# Nanobody Side-Chain Swaps on the Methionine-Rich Face of a Fungal Cutinase

The target is a cutinase from the Sordariomycetes, a secreted fungal enzyme that breaks down the waxy polyester of plant surfaces. The site considered here poses a mixed chemical problem. Its helices present methionine and isoleucine side chains, which reward greasy contact, while serines, a glutamine and exposed backbone groups lie among them and in the neighbouring loops. A binder must cover the first without leaving the second unsatisfied.

The binder is a nanobody, and each variant alters one or two residues of the best design so far, the running best. Structures and outcomes alike are computed from models of the interface, not measured at the bench, so whether any of these designs really binds is unknown. Residues are numbered sequentially along each chain as shown.

Target sequence: MKTAAITTALLAALAAANPIEVRQASGCKAFTLLFARGTTEMGTLGSVVGPSLQTNTQSALGADQVTVEGVSYPADMGGIMSESTGSGPGSVAMANQANSWLQKCPSTKLILTGYSQGGMVVHNAAKKLSGKPIVAAVTFGDPFKGQAVTGVATGKFKSFCATGDSVCSAGGCASSGGCTSTSASGHIGYGSDTKAAASFIKTAVA

Starting nanobody: DVQLQASGGGSVQAGGSLRLSCVASQNVSKFYFSGWYRQVPGSQRERVALIHLDMTDYAGSVEGRFTISRDNAKNSIYLQMNNLKPEDSAVYYCRAFDGRNYWGQGTQVTVSS

Predicted starting complex, target first:
């Protein structure tokens, strides 16, 4: 019986696999969130912020609306010194990954995020991405908390700084949409802020 | 603004020891990192040691011989230098960072053979 060929053509409407995956053909999503992890964290998303930020952002925006990618950089002690001067391996990597996504997906909008050293990476990478569509930025335990993120309005930047986290104690909160944190464990407790971060991002990109 | 005052340099024979001190005008626990750098005339400053939270990092040429530490009660960052070599002769600078960079004025270390 020749029903298998007809079923395949009609299973294009079961293209339930196909229509539900319309954007799979391009691999592009409305938003690209880049996350720079903290010093000595493993992988690209680390353990303190990245994994729960991924989960909560995908929940808030829809997993079909946002690509979440960790920045591939050493996140080592040498990078702390380099980024403190305005550029280092992390900010170069974030800028390169952002530009690669924009080349592949010209309509995507960037969300730059980072924890600890990764917070400095966000500020430094944004300077390398002048004129690019950065629609939100979020940092956690950020030594540059007191500085604006280039190309990101104050209301589109949020920097979480826990009471008692000396890493981000300087510079005040005037350059961001506020810096209140629910972290009970200072510099290592920012996982508790990722739901609020995702809500902020949803509002910022709406 | 933060001020750093480095001291403890001097002349010593090879194999000797010195301890450098850097006193800060604010609580040293508020620095994201602190460190020691050194410079010989005609060269760029090079990193010797870094302290960040509970972690330390050293240049390969000094590892095992130098120890960076801090004392929050004295607002001080130290560099203990043991088994000194003539190639360790330089001006040593302390550095601190809290979102802005601060440098001490330097202290001379001279190691004779």
């Amino acid at each position: 019986m020749k029903t298998a060929a007809i079923t395949t053509a009609l299973l294009a409407a079961l293209a339930a696999a196909n229509p539900i995956e319309v954007r799979q053909a391009s691999g592009c999503k409305a938003f690209t969130l880049l996350f720079a992890r903290g010093t000595t964290e493993m992988g690209t998303l680390g353990s303190v912020v990245g994994p729960s930020l991924q989960t909560n952002t995908q929940s808030a925006l829809g997993a079909d609306q946002v690509t979440v990618e960790g920045v591939s950089y050493p996140a080592d002690m040498g990078g702390i010194m380099s980024e403190s001067t305005g550029s280092g391996p992390g900010s170069v990597a974030m800028a390169n990954q952002a530009n690669s996504w924009l080349q592949k997906c010209p309509s995507t909008k960037l969300i730059l995020t980072g924890y600890s050293q990764g917070g400095m990476v966000v500020h430094n990478a944004a300077k390398k991405l002048s004129g690019k569509p950065i629609v939100a930025a979020v940092t956690f335990g950020d030594p540059f908390k007191g500085q604006a993120v280039t190309g990101v309005a104050t209301g589109k930047f949020k920097s979480f700084c826990a009471t008692g986290d000396s890493v981000c104690s300087a510079g005040g909160c005037a350059s961001s949409g506020g810096c209140t944190s629910t972290s009970a464990s200072g510099h290592i407790g920012y996982g508790s802020d990722t739901k609020a971060a995702a809500s902020f991002i949803k509002t910022a990109v709406a | 603004d933060v001020q750093l005052q480095a001291s403890g340099g001097g002349s010593v024979q090879a194999g000797g020891s010195l301890r450098l001190s850097c006193v800060a005008s604010q609580n040293v626990s508020k620095f994201y990192f602190s460190g020691w750098y050194r410079q010989v005339p005609g060269s760029q400053r090079e990193r010797v040691a870094l302290i960040h939270l509970d972690m330390t990092d050293y240049a390969g040429s000094v590892e095992g011989r130098f120890t960076i530490s801090r004392d929050n009660a004295k607002n001080s960052i130290y560099l203990q230098m043991n088994n000194l070599k003539p190639e360790d002769s330089a001006v040593y600078y302390c550095r601190a960072f809290d979102g802005r960079n601060y440098w001490g004025q330097g202290t001379q270390v001279t190691v004779s053979s």

In the starting model, CDR1 places Y32 and F33 over the target's I80, M81 and M120. CDR2 lays L50, H52 and M55 near M77, and CDR3 adds F97, along with hydrogen bonds from R95 and N101 to S84.

## Y32E

Y32, in CDR1, rests against the target's I80, M120, P143 and V167, and its side chain hydrogen-bonds to the backbone of Q117. The swap puts a shorter, negatively charged glutamate there.

Engineered into the running best, the Y32E mutation is predicted to loosen binding to the target by a large margin, so the starting design stands. The model gives no reliable placement for E32. A likely reason is that a charged side chain is a poor replacement for an aromatic ring among greasy neighbours.

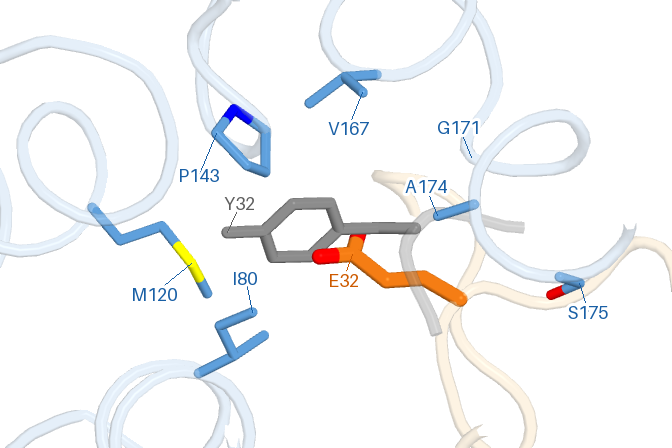
Close-up of Y32E, with the old side chain in gray, the new one in orange and target residues, including I80, M120, P143 and V167, in blue. Only one of the repeated predictions is pictured each time, with dashes for its possible hydrogen bonds; the description keeps to bonds found in a majority of the models.

## F33L

F33 is the next residue along CDR1, and its ring sits against the target's I80, M81 and S84. Leucine keeps the greasy character but is smaller and not aromatic.

The F33L variant should, by prediction, bind the target less tightly than the running best, and it is set aside. The position of L33 is not modelled with confidence, so its contacts cannot settle the matter. The loss of aromatic surface beside the methionine and isoleucine is a plausible cause.

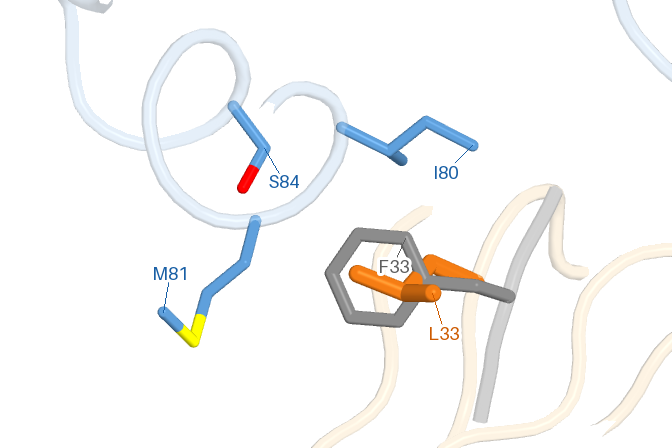
Close-up of F33L beside the target's I80, M81 and S84.

## Y32H

Here the tyrosine that touches I80, M120, P143 and V167, and bonds to the backbone of Q117, becomes histidine, a smaller and more polar ring.

For Y32H, predicted affinity for the target worsens greatly, and the starting design is kept. Again the new side chain has no trustworthy placement. Histidine is aromatic and can hydrogen-bond, so the result suggests that those two features alone are not enough, and that tyrosine's larger, less polar ring matters.

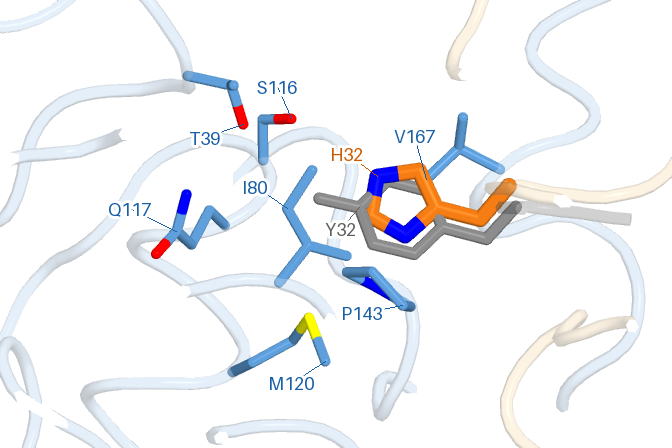
Close-up of Y32H with target residues including I80, Q117, M120, P143 and V167.

## Y32T + F33L

This variant changes both CDR1 aromatics. Y32, with its contacts to I80, M120, P143 and V167, becomes a small threonine, and F33, against I80, M81 and S84, becomes leucine.

Engineered into the running best, the Y32T + F33L pair is predicted to loosen binding to the target severely, and neither swap is carried forward. Neither new residue is placed with confidence. The pair removes both rings from the greasy patch, which probably costs contact. F33L was also unfavorable alone, but Y32T was not tested by itself, so its share is unknown.

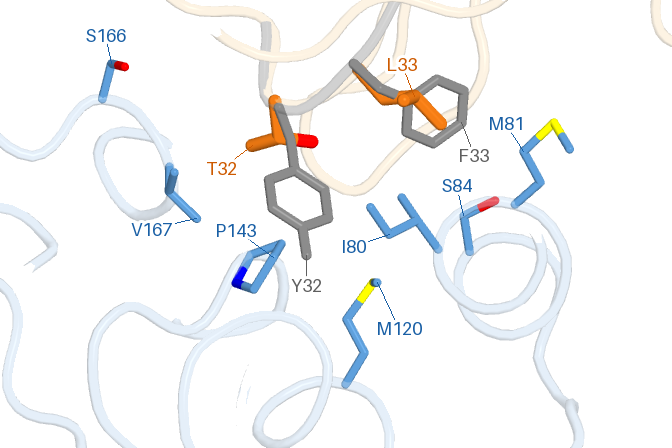
Close-up of Y32T + F33L laid onto the earlier design's pose, with target residues including I80, M81, M120 and P143.

## K30N

K30, also in CDR1, only grazes the target's S166 and S169. Asparagine is shorter and uncharged, but still polar.

The K30N variant should, by prediction, bind the target more tightly than the running best. It becomes the new running best, and N30 is carried forward. N30 touches S166 and A170 just as lightly, while H52 in CDR2 gains contact with T39. These small changes do not fully explain the gain; removing a positive charge that had no evident partner may contribute.

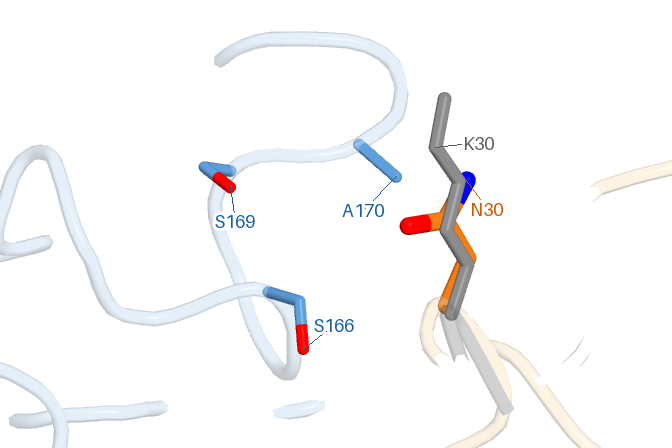
Close-up of K30N near the target's S166, S169 and A170.

## H52Y

In the running best, H52 of CDR2 lies against the target's T39, M77 and I80. Tyrosine offers a larger ring and a hydroxyl group.

For H52Y, predicted affinity for the target worsens, and H52 is retained. Y52 keeps all three contacts and adds a hydrogen bond to S116. However, Y32 loses its own hydrogen bond to S116, and the framework residue R47 loses its contact with M81. The new bond thus appears to replace an existing one rather than add to the total.

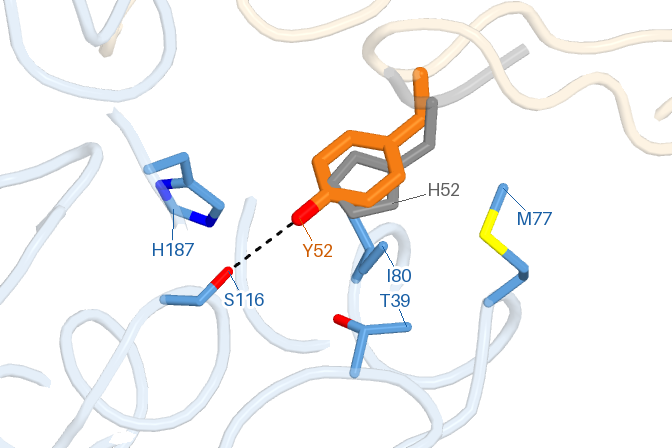
Close-up of H52Y with the target's T39, M77, I80, S116 and H187.

## S29T

S29 sits in CDR1, where its backbone, not its side chain, hydrogen-bonds to the target's S166. Threonine adds one methyl group.

Engineered into the running best, the S29T mutation is predicted to preserve binding to the target. With no gain to justify a change, S29 stays. T29 makes the same backbone hydrogen bond to S166, which is reasonable for an interaction that does not depend on the side chain.

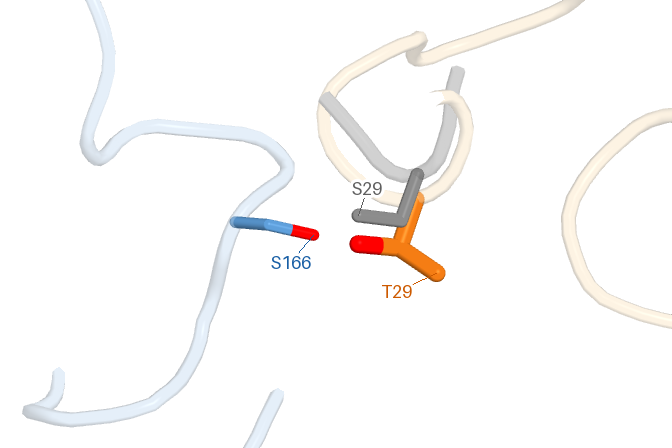
Close-up of S29T beside the target's S166.

## L53H

L53, in CDR2, has only light contact with the target's V167 and H187. The swap trades its greasy side chain for a polar imidazole.

The L53H variant should, by prediction, bind the target less tightly than the running best, and L53 is kept. H53 touches the same two residues just as lightly, but N101 in CDR3 loses its hydrogen bond to the backbone of S84. That loss may account for part of the result, though the local contacts do not show why it follows from this swap.

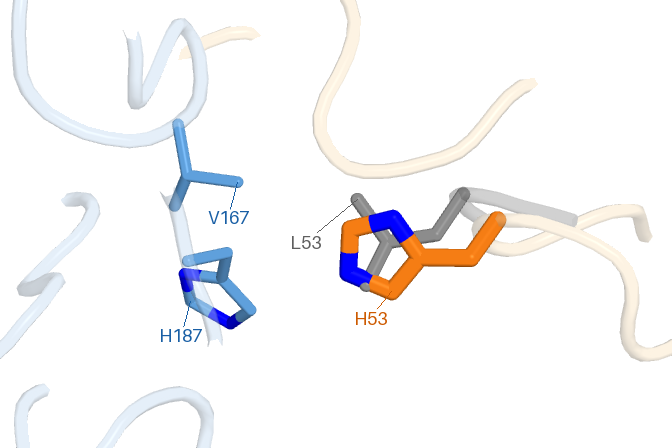
Close-up of L53H near the target's V167 and H187.

## D98Y

D98, in CDR3, has slight contact with the target's P143 and no charged partner in the model. Tyrosine replaces its negative charge with a large aromatic ring.

For D98Y, predicted affinity for the target improves, and the variant becomes the running best, now carrying N30 and Y98. Y98 settles against A170, and the neighbouring F97 gains contact with P143. Some contacts disappear: Y32 with S116, F33 with M81, and H52 with T39. The added greasy surface in CDR3 seems to outweigh them.

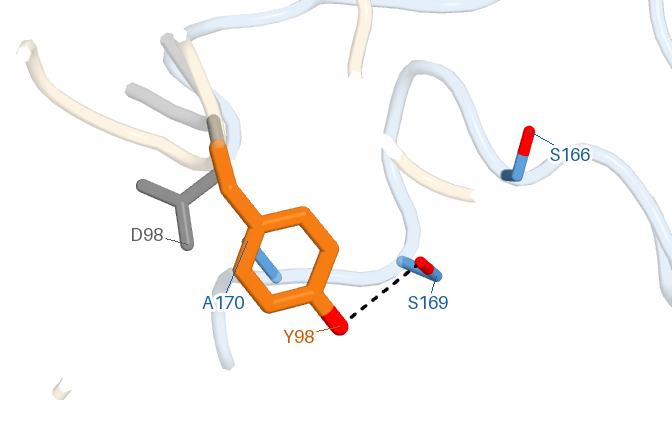
Close-up of D98Y with the target's S166, S169 and A170.

## N30S + G99L

N30 merely touches the target's S166, and G99 in CDR3 lies lightly near P143, F144, Q147 and A170. The variant puts a smaller serine at 30 and a greasy leucine at 99.

Engineered into the running best, the N30S + G99L pair is predicted to loosen binding to the target, so N30 and G99 remain. S30 still only touches S166. L99 rests on A170 and G171, and H52 regains T39. More contact therefore does not bring a better prediction here. Leucine cannot hydrogen-bond through its side chain to the polar groups nearby, but the two swaps cannot be judged separately.

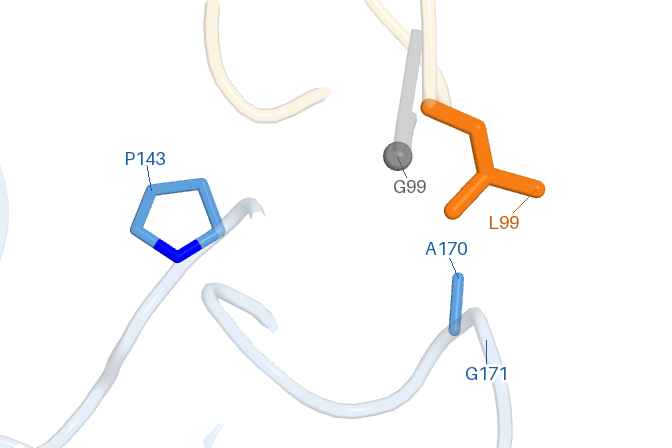
Close-up of G99L, from the N30S + G99L variant, with the target's P143, A170 and G171.

## F33V

In the running best, F33 contacts the target's I80 and S84. Valine is greasy too, but much smaller.

The F33V variant should, by prediction, bind the target far less tightly than the running best, and F33 is retained. V33 keeps I80 but loses S84. As with leucine, the likely problem is that a smaller, non-aromatic side chain covers too little of this surface.

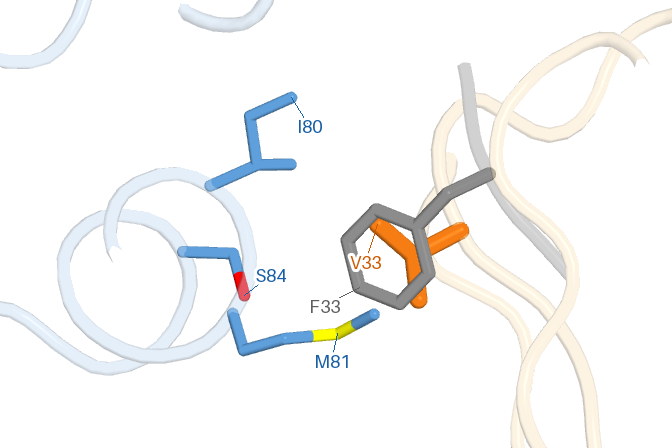
Close-up of F33V with the target's I80, M81 and S84.

## Y98N

Y98, brought in by D98Y, lies against the target's A170. Asparagine is small and polar, without the aspartate's charge.

For Y98N, predicted affinity for the target worsens greatly, and Y98 stays. N98 has only faint contact with P143 and A170. F33 regains M81 and F97 regains M120, yet these do not compensate. Losing the aromatic surface is the simplest explanation.

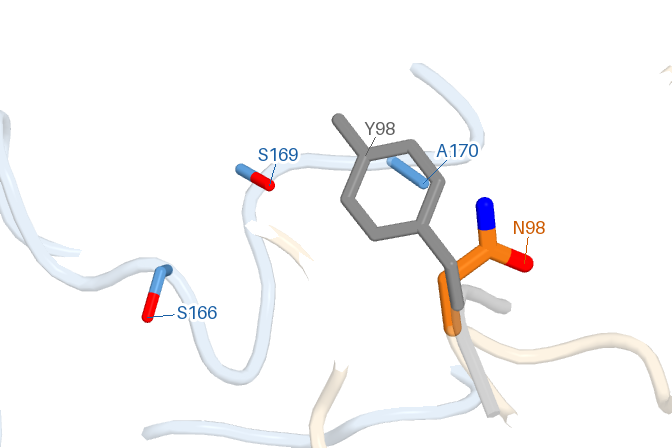
Close-up of Y98N with the target's S166, S169 and A170.

## N101Q

N101, in CDR3, hydrogen-bonds through its side chain to both the backbone and the side chain of the target's S84. Glutamine has the same amide group on a longer chain.

Engineered into the running best, the N101Q mutation is predicted to loosen binding to the target, and N101 is kept. Q101 makes neither hydrogen bond and only skims T85. The amide alone is evidently not sufficient; the shorter side chain seems to suit S84 better.

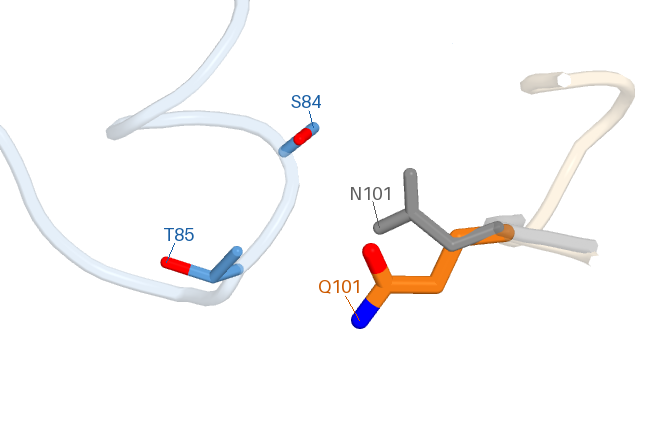
Close-up of N101Q with the target's S84 and T85.

## H52Y + G99N

H52 touches the target's M77 and I80, while G99 has light contact with P143, F144, Q147 and A170. The variant places tyrosine at 52 and asparagine at 99.

The H52Y + G99N variant should, by prediction, bind the target more tightly than the running best, and both swaps are carried forward. Y52 covers T39, M77 and I80 and hydrogen-bonds to T39. The N99 side chain hydrogen-bonds to Q147 and to the backbones of P143 and K145, its own backbone also bonds to Q147, and it rests on F144 and A170. F33 regains M81, while R47 loses M81 and M55 loses M77. The new polar contacts at 99 are a likely source of the gain. H52Y was unfavorable alone in an earlier background, but G99N was never tested alone, so the credit remains shared.

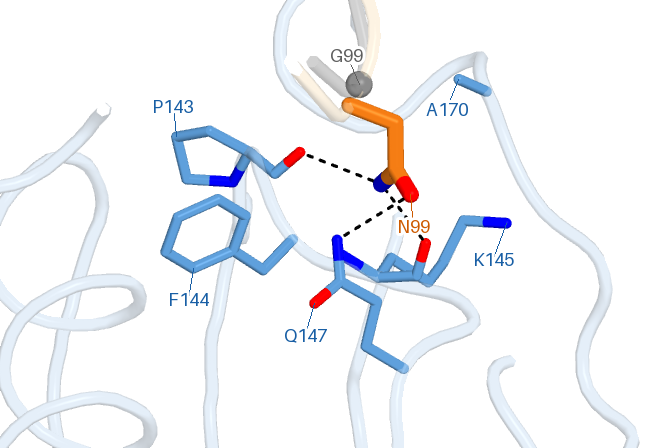
Close-up of G99N, from the H52Y + G99N variant, with the target's P143, F144, K145, Q147 and A170.

## F33L + Y98K

F33 sits on the target's I80, M81 and S84, and Y98 on A170. The swaps bring in leucine and a positively charged lysine.

For F33L + Y98K, predicted affinity for the target worsens greatly, and neither swap is kept. Neither new side chain is placed reliably. The variant gives up two aromatic rings at once, a probable cost, though the share due to each cannot be separated.

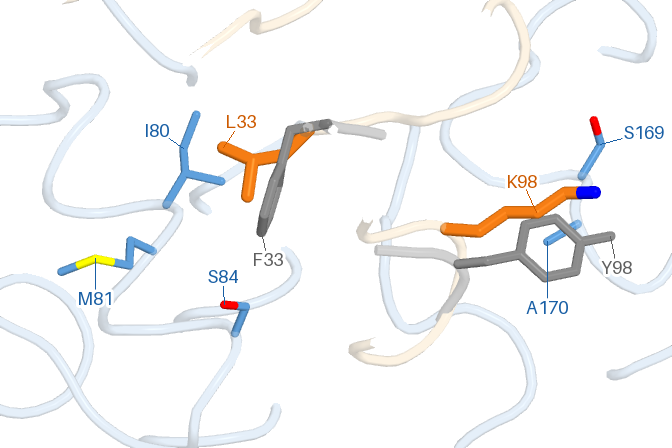
Close-up of F33L + Y98K with the target's I80, M81, S84, S169 and A170.

## The Best Design

The overall best is the H52Y + G99N variant, which carries K30N, H52Y, D98Y and G99N relative to the start. It is predicted to bind far better than the starting design, with moderate confidence in its modelled interface.

Final nanobody: DVQLQASGGGSVQAGGSLRLSCVASQNVSNFYFSGWYRQVPGSQRERVALIYLDMTDYAGSVEGRFTISRDNAKNSIYLQMNNLKPEDSAVYYCRAFYNRNYWGQGTQVTVSS

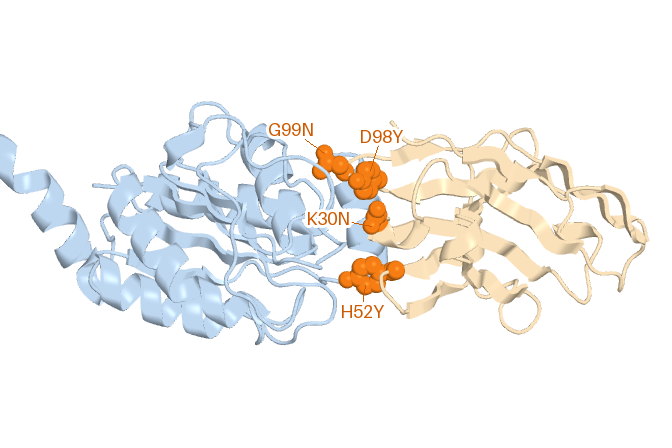
The whole final complex, with the target in pale blue, the binder in pale orange and the side chains that differ from the start as orange spheres.

## What This Target Wants from a Binder

The predictions favor large aromatic side chains at three binder positions. Y32 covers I80, M120, P143 and V167, and every variant that replaces it fares far worse. F33 covers I80, M81 and S84, and smaller greasy residues do not substitute for it. At 98, tyrosine against A170 is preferred to aspartate and asparagine; lysine also appears in a poor variant, but only together with F33L.

Polar side chains are favored where they meet defined partners. N101 suits S84, and the longer glutamine loses that match. N99 appears valuable for its bonds around P143, K145 and Q147, whereas leucine there came with a worse prediction, though both residues were tested only in pairs. Tyrosine at 52 depends on context: unfavorable alone, it belongs to the best design alongside N99 and Y98.

At the edge of the interface, asparagine is preferred to lysine at 30, leucine to histidine at 53, and serine and threonine are equivalent at 29, where the backbone makes the bond. F97, L50 and R95 also contribute modelled contacts, but they were never varied, so their importance is untested.

What to avoid, on these predictions, is shrinking the CDR1 aromatics, placing charge or small polar groups where a ring covers greasy surface, and counting a new contact as a gain before checking what it displaces.